# Fitting a nanobody to a helix-turn-helix regulator

A small helical protein poses a chemical problem for any binder: oily side chains lie close to charged ones, so covering the former must not strand the latter away from water. Here the target is a helix-turn-helix transcriptional regulator from Priestia, or possibly one domain of it, and the binder is a 124-residue nanobody. Every structure and outcome below is a computer prediction, untested in the laboratory.

Target sequence: MMNKTKKLYSYKRNEKLIQARKGRELTQKQTAAIFGTSRQYICQIERGERRPGPEFAEKLAKFFAMSVQDLR

Starting nanobody: QVKLEESGGGLVQAGGSLRLSCAASERSSRILAMAWFRQAPGAEREFVAVIYWKVDFTYYADSVKGRFTISRDNAKVTVYLQMNNLKREDTAVYFCAVQLSPAYFDDPKKYDYWGQGTQVTVSS

In silico complex, binder last:
Amino acid sequence: MMNKTKKLYSYKRNEKLIQARKGRELTQKQTAAIFGTSRQYICQIERGERRPGPEFAEKLAKFFAMSVQDLR
Amino acid sequence: QVKLEESGGGLVQAGGSLRLSCAASERSSRILAMAWFRQAPGAEREFVAVIYWKVDFTYYADSVKGRFTISRDNAKVTVYLQMNNLKREDTAVYFCAVQLSPAYFDDPKKYDYWGQGTQVTVSS
Repeated sequence: MMNKTKKLYSYKRNEKLIQARKGRELTQKQTAAIFGTSRQYICQIERGERRPGPEFAEKLAKFFAMSVQDLR
Repeated sequence: QVKLEESGGGLVQAGGSLRLSCAASERSSRILAMAWFRQAPGAEREFVAVIYWKVDFTYYADSVKGRFTISRDNAKVTVYLQMNNLKREDTAVYFCAVQLSPAYFDDPKKYDYWGQGTQVTVSS
């Protein structure tokens, strides 16, 4: 069973992803458009409220030159 | 298979301007981004600028920011590089490249198709 609490995800901001995006001067909206997803989904991933699935994590890792482990 | 053809290179005095063009032979619906890279003799290819096709985003290497402008013409499936205030260090072969899916846009290894290159030579 997946055990998800708001406390866990809202407390673990993904600072590496946030800085990778800002370092490329991308907004959350532009990033979402590049990947064909919503700004809200990018925001939730960055805030730690949602974890990207394996396939999307690989796409993010490839684009931002990050490890998949840093995104999951 | 996307064929890319660069044009507009040549010899120019320092402080001068050139405009490069790169036309793609395929439908723009497959293109995510187009970029310019350059390679000076004895150096590795370096990122110059990128423009995205379906989102309003451009990005420039620090060395060209404020002097170069990347733009596109959707109908012609063509990207342009307006190069102003050219310097000796801008001398290089300039390459156009296409990215079909999201990947690190600064990394030449992450581009799917490449043009043949066009020489830009800046004399003092």

Numbering is sequential along each chain and follows no antibody scheme. The target offers hydrophobic L26, A33, I34, F35 and F63, polar Q30, and charged R24, E25, K59 and K62.

In the nanobody's CDR2 loop, Y52 and V55 rest on target I34, F57 covers L26 and Q30, D56 makes a backbone hydrogen bond to Q30, and Y59 lies against R24 and E25. Framework K65 forms a salt bridge with E25. In CDR3, P102 meets I34 and F35, A103 meets K62, Y104 hydrogen-bonds to R24 and K62, and F105 lies on R24 and F63.

Each mutant is made from, and compared with, the best design so far, called the template. All mutations are in the nanobody.

## 1. L32I and Y59R

With L32I and Y59R, the nanobody is expected to be a weaker binder. L32, in CDR1, only grazes target I34, whereas Y59 lies against R24 and E25. Arginine could pair with E25 but might repel R24. The mutant has no reliable placement, so its contacts cannot settle this.

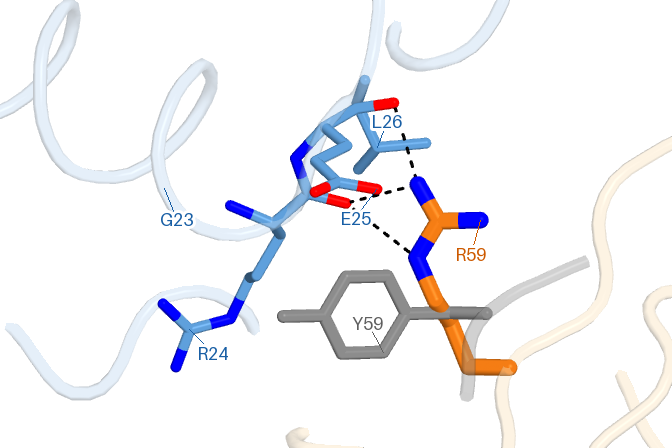
Y59R near target G23, R24, E25 and L26, with the old side chain gray, the new one orange and target residues blue. The close-ups each come from a single predicted structure, whose polar contacts are dashed; only those that persist from model to model count as bonds in the text.

## 2. V55I, D56E and Y59R

Combining V55I, D56E and Y59R is predicted to diminish binding sharply, and leaves the docking uncertain. V55 fits against target Q30, A33 and I34, next to the hydrogen bond from D56 to Q30. Lengthening both side chains may crowd this spot, though R59 could also be responsible.

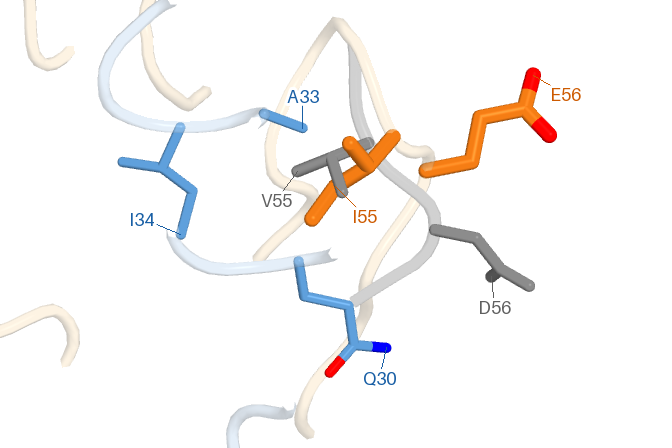
V55I and D56E beside target Q30, A33 and I34.

## 3. D56G, Y104N and D107N

The mutations D56G, Y104N and D107N are predicted to destabilize the complex. Glycine keeps a backbone for bonding to target Q30 but may loosen CDR2, and asparagine lacks the reach of Y104 toward R24. D107 has no lasting contact to lose. With no trustworthy pose, the cause stays open.

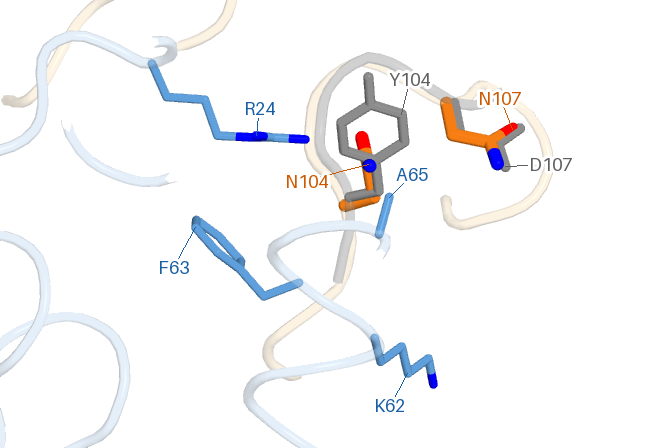
Y104N and D107N laid onto the template's pose, with target R24, K62, F63 and A65.

## 4. L32K, Y59S and P102T

The mutant carrying L32K, Y59S and P102T is inferior by the score. All three become more polar: position 32 near target I34, 59 on R24 and E25, and 102 on I34 and F35. Poorer cover of the oily surface is plausible, but no dependable arrangement emerges.

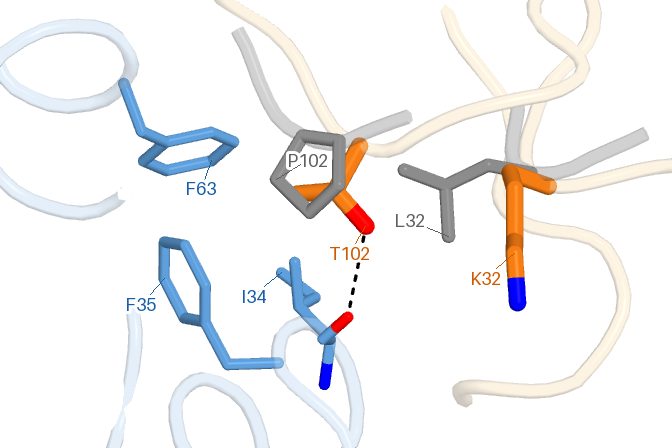
P102T and L32K near target I34, F35 and F63.

## 5. L32F and V55E

Together, L32F and V55E are expected to give a weaker binder, with no convincing fit. Where valine covers target A33 and I34, glutamate would have to shed water without a positive partner. That is a likely cost, although the larger ring at 32 may contribute.

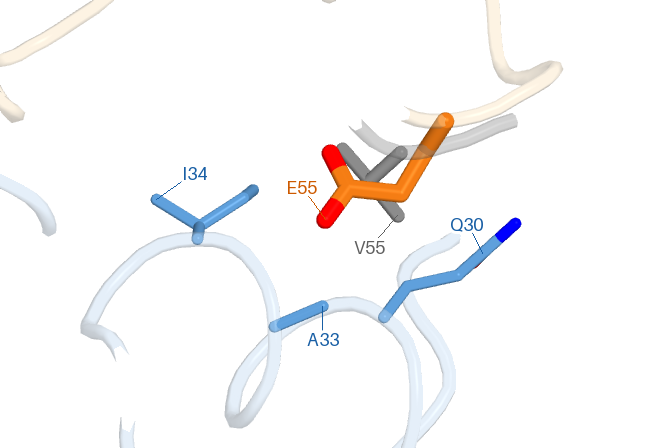
V55E laid onto the template's pose, with target Q30, A33 and I34.

## 6. Y59K, P102F and F105I

Introducing Y59K, P102F and F105I is predicted to destabilize the complex severely. Two rings that lie on target R24 disappear, including the one that also meets F63, while a bulky ring replaces proline at I34 and F35. No clear pose remains to separate these effects.

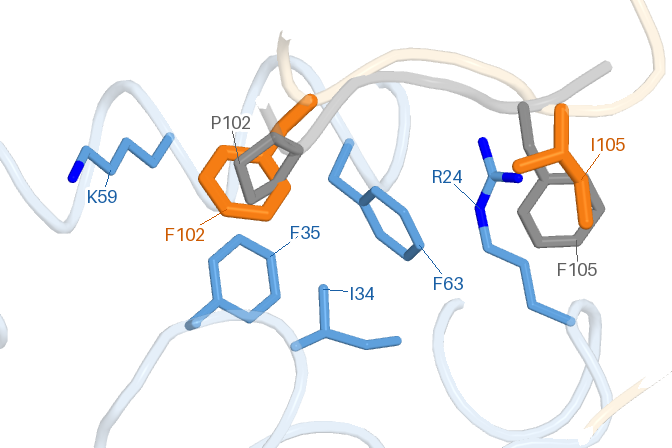
P102F and F105I among target R24, I34, F35, K59 and F63.

## 7. L32I and A103E

The pair L32I and A103E is predicted to diminish binding. Glutamate might seem a natural partner for target K62, yet it forms no salt bridge and only brushes K62 and F63. I32 makes no steady contact. Y104 also loses its hydrogen bond to R24, and F105 its packing on F63, suggesting that CDR3 has shifted.

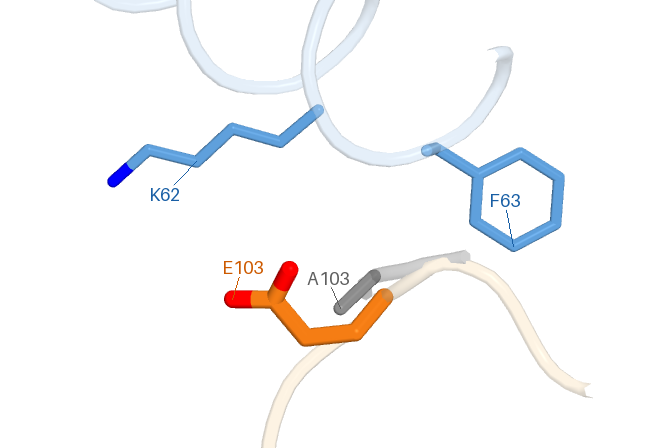
A103E beside target K62 and F63.

## 8. Y52I and Y59D

With Y52I and Y59D, the design is far inferior by the score and cannot be placed reliably. Isoleucine may not reach target I34 as Y52 does. Aspartate gives up the ring lying on R24 and E25, and its charge could repel E25.

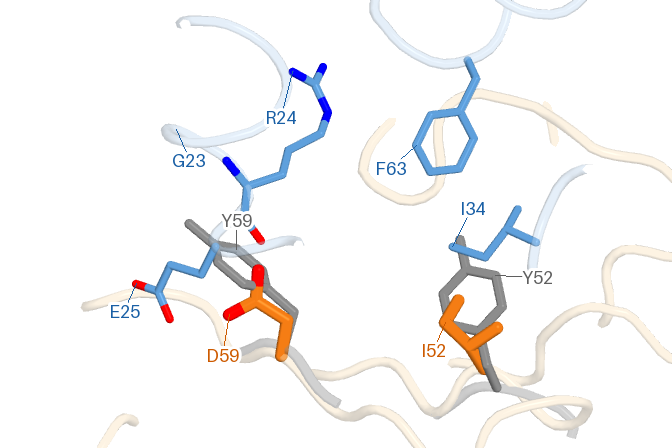
Y59D and Y52I laid onto the template's pose, with target G23, R24, E25, I34 and F63.

## 9. Y59G and Y104G

The double mutant Y59G, Y104G is expected to be a stronger binder and becomes the template. G59 has no steady contact, G104 only skims target F63, and F105 stops packing on F63. Nanobody K110, however, gains a hydrogen bond to the backbone of K62. The contacts hardly explain the gain; perhaps glycine lets CDR3 settle with less strain.

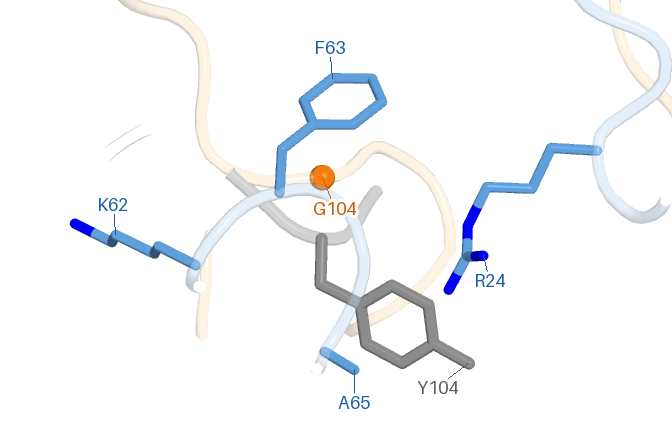
Y104G near target R24, K62, F63 and A65.

## 10. L32F, V55M and G104A

Adding L32F, V55M and G104A is predicted to diminish binding greatly, and the pose becomes doubtful. Each adds bulk, near target I34 for the first two and F63 for the third. Methionine may overfill the valine's place, and alanine may restrict a backbone turn that glycine permits.

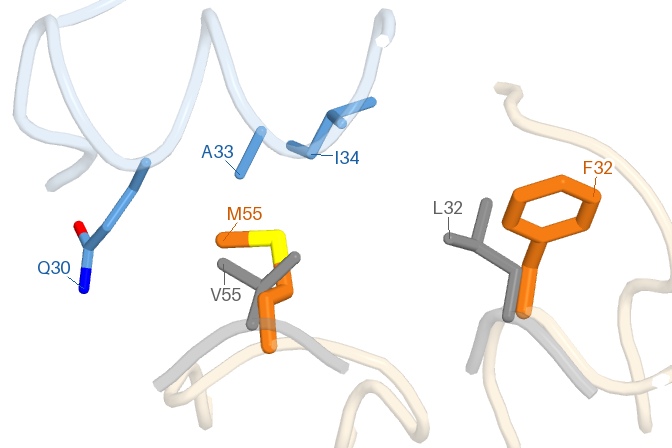
V55M and L32F near target Q30, A33 and I34.

## 11. Y52L and A103I

A much weaker binder is expected from Y52L with A103I. Leucine replaces the broad ring on target I34, and branched isoleucine replaces a single methyl against K62. Both are hydrophobic, so shape may be the problem, though no credible docking confirms it.

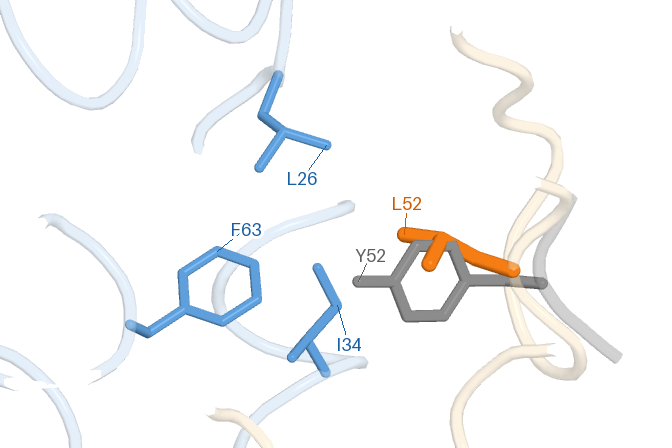
Y52L with target L26, I34 and F63.

## 12. G59Y and K110Q

Making G59Y and K110Q is predicted to stabilize the complex, and both are carried forward. The restored tyrosine again lies on target R24 and E25. Q110 hydrogen-bonds to K62 without bringing a like charge near it. F105 regains F63, while a salt bridge that nanobody D106 makes with R24 in the previous template is lost.

With Y59 back, this design differs from the start only by Y104G and K110Q, so the tyrosine at 104 is evidently dispensable.

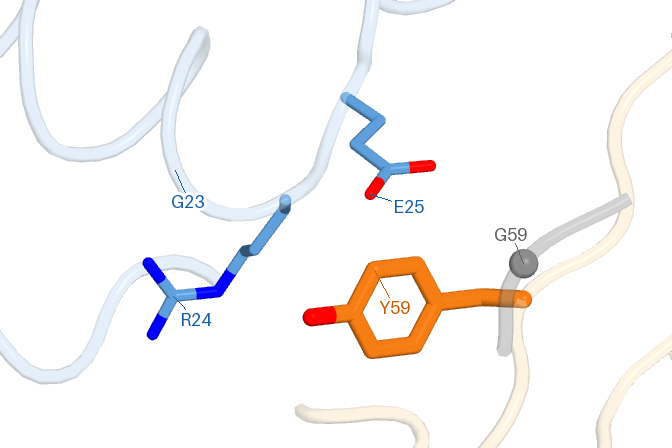
G59Y beside target G23, R24 and E25.

## 13. F57L and P102E

The combination of F57L and P102E is far inferior by the score. Leucine offers target L26 and Q30 less surface than phenylalanine, and glutamate puts a charge against oily I34 and F35. Either could account for the lack of a settled pose.

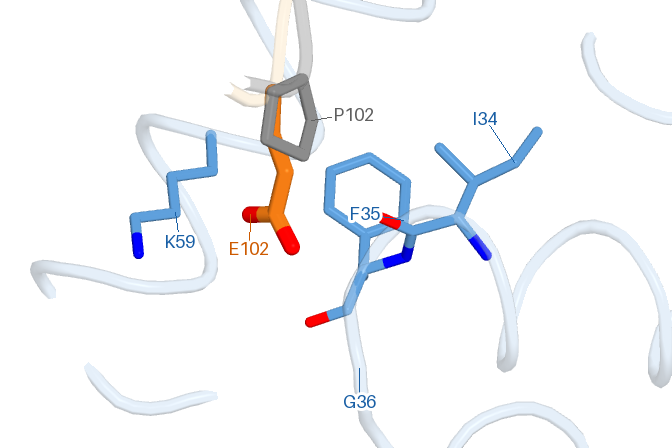
P102E laid onto the template's pose, with target I34, F35, G36 and K59.

## 14. A103G and Q110K

Pairing A103G with Q110K is predicted to destabilize the complex markedly. Position 103 stops packing on target K62 and only grazes F63. Lysine at 110 rests against K62 but loses the hydrogen bond made by glutamine. K62 thus loses two interactions and gains a positive neighbour, which may explain the drop.

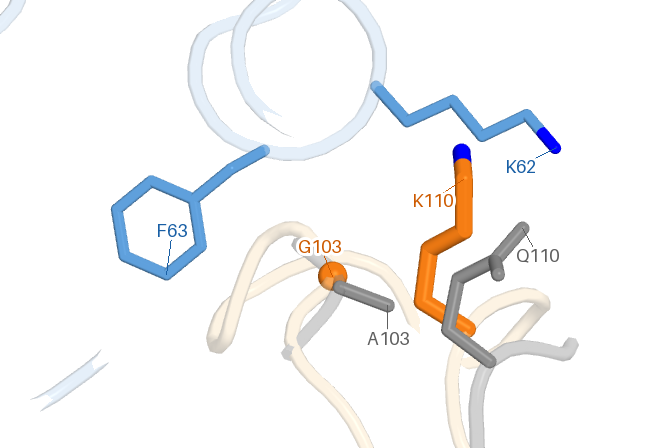
A103G and Q110K near target K62 and F63.

## 15. Y52E and F57Y

With Y52E and F57Y, the nanobody is expected to be a far weaker binder, with no clear placement. A carboxylate replaces the ring on target I34, and the ring on L26 and Q30 gains a hydroxyl. The charge seems the likelier burden, but neither is tested alone.

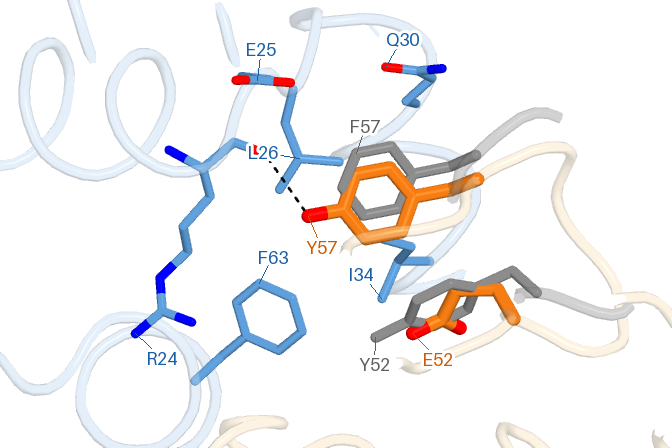
F57Y and Y52E among target R24, E25, L26, Q30, I34 and F63.

## 16. P102L, A103G and D106L

The trio P102L, A103G and D106L is predicted to boost binding and forms the new template. Where proline meets target I34 and F35, leucine reaches F35, K59 and F63. L106 packs on R24, where aspartate had no steady contact. The long hydrocarbon stems of lysine and arginine probably let them act as nonpolar surface.

G103 touches K62 and F63 only lightly, while Y59 and Q110 gain hydrogen bonds to the backbones of G23 and K62, respectively. Since A103G also appears in mutant 14, its effect may depend on its neighbours.

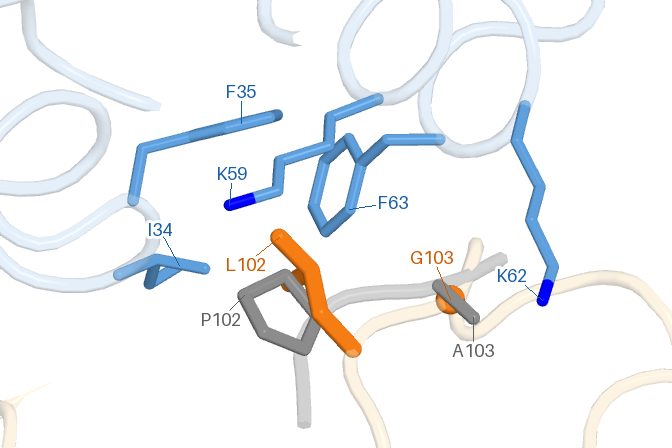
P102L and A103G with target I34, F35, K59, K62 and F63.

## 17. V55F and L102E

Substituting V55F and L102E is predicted to diminish binding steeply, and no firm pose is found. Phenylalanine may be too large against target Q30, A33 and I34. Glutamate could in principle pair with K59, but it removes the leucine covering F35 and F63.

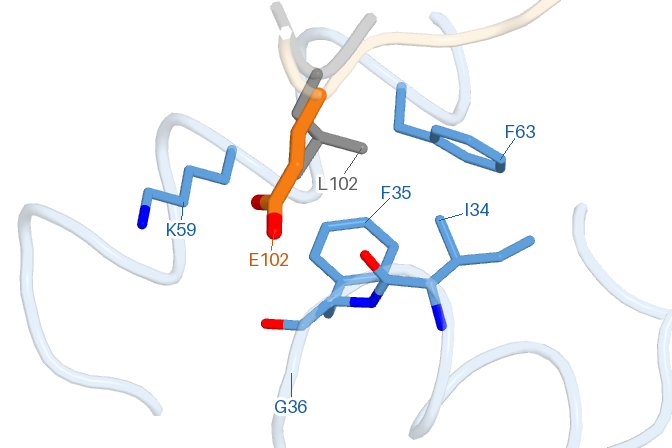
L102E laid onto the template's pose, with target I34, F35, G36, K59 and F63.

## 18. V55I, Y59L and L106F

The mutant with V55I, Y59L and L106F is far inferior by the score, and its docking is unresolved. Leucine at 59 has no hydroxyl to offer the backbone of target G23. The other two mutations enlarge side chains resting on I34 and R24, possibly crowding them.

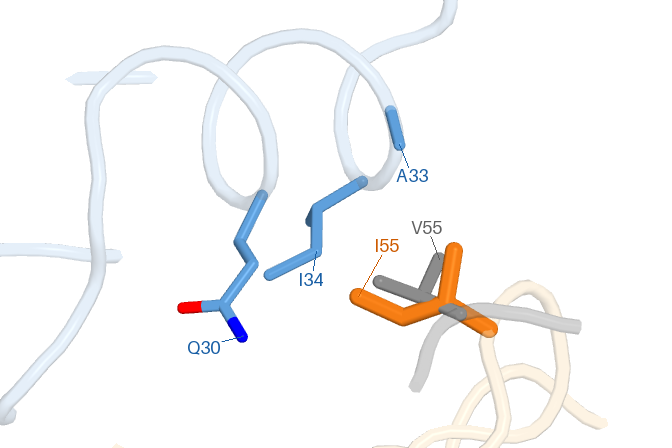
V55I beside target Q30, A33 and I34.

## 19. Y52D and Y59L

Finally, Y52D with Y59L is predicted to destabilize the complex greatly. Aspartate brings a charge to target I34, and leucine again replaces the tyrosine spanning G23, R24 and E25. Without a reliable pose, the loss cannot be divided between them.

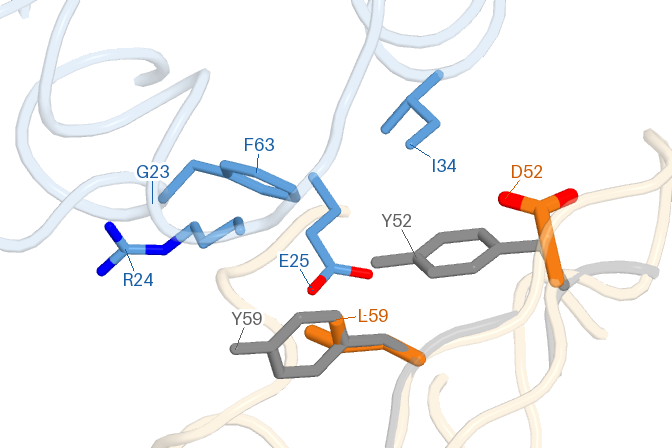
Y59L and Y52D laid onto the template's pose, with target G23, R24, E25, I34 and F63.

## What the target asks of a binder

The best design is mutant 16, which differs from the start by P102L, A103G, Y104G, D106L and K110Q. It is far superior to the start by the score, and its interface is predicted with confidence.

Final nanobody: QVKLEESGGGLVQAGGSLRLSCAASERSSRILAMAWFRQAPGAEREFVAVIYWKVDFTYYADSVKGRFTISRDNAKVTVYLQMNNLKREDTAVYFCAVQLSLGGFLDPKQYDYWGQGTQVTVSS

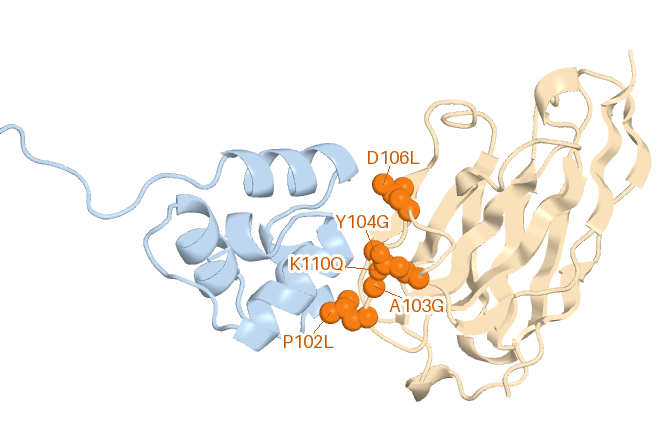
The final complex, with the target pale blue, the nanobody pale orange and side chains that differ from the start as orange spheres.

Because mutations always come in groups, each preference is an inference. In CDR2, the predictions favor aromatic Y52 on target I34, compact V55 against Q30, A33 and I34, and F57 over L26 and Q30. D56 keeps its backbone hydrogen bond to Q30. Tyrosine at 59 both packs on R24 and E25 and bonds to G23, though glycine is tolerated there in one template. Framework K65 supplies a positive partner for E25.

In CDR3, the predictions favor leucine at 102 for target F35, K59 and F63, with F105 on R24 and F63 and L106 on R24. Glycines at 103 and 104 accompany this packing, and neutral Q110 hydrogen-bonds to K62.

They disfavor designs with acidic residues at 52, 55, 102 or 103, anything larger than valine at 55, or a positive charge at 59. Overall, the modelled site prefers closely fitted nonpolar cover, even along its basic side chains, edged by hydrogen bonds.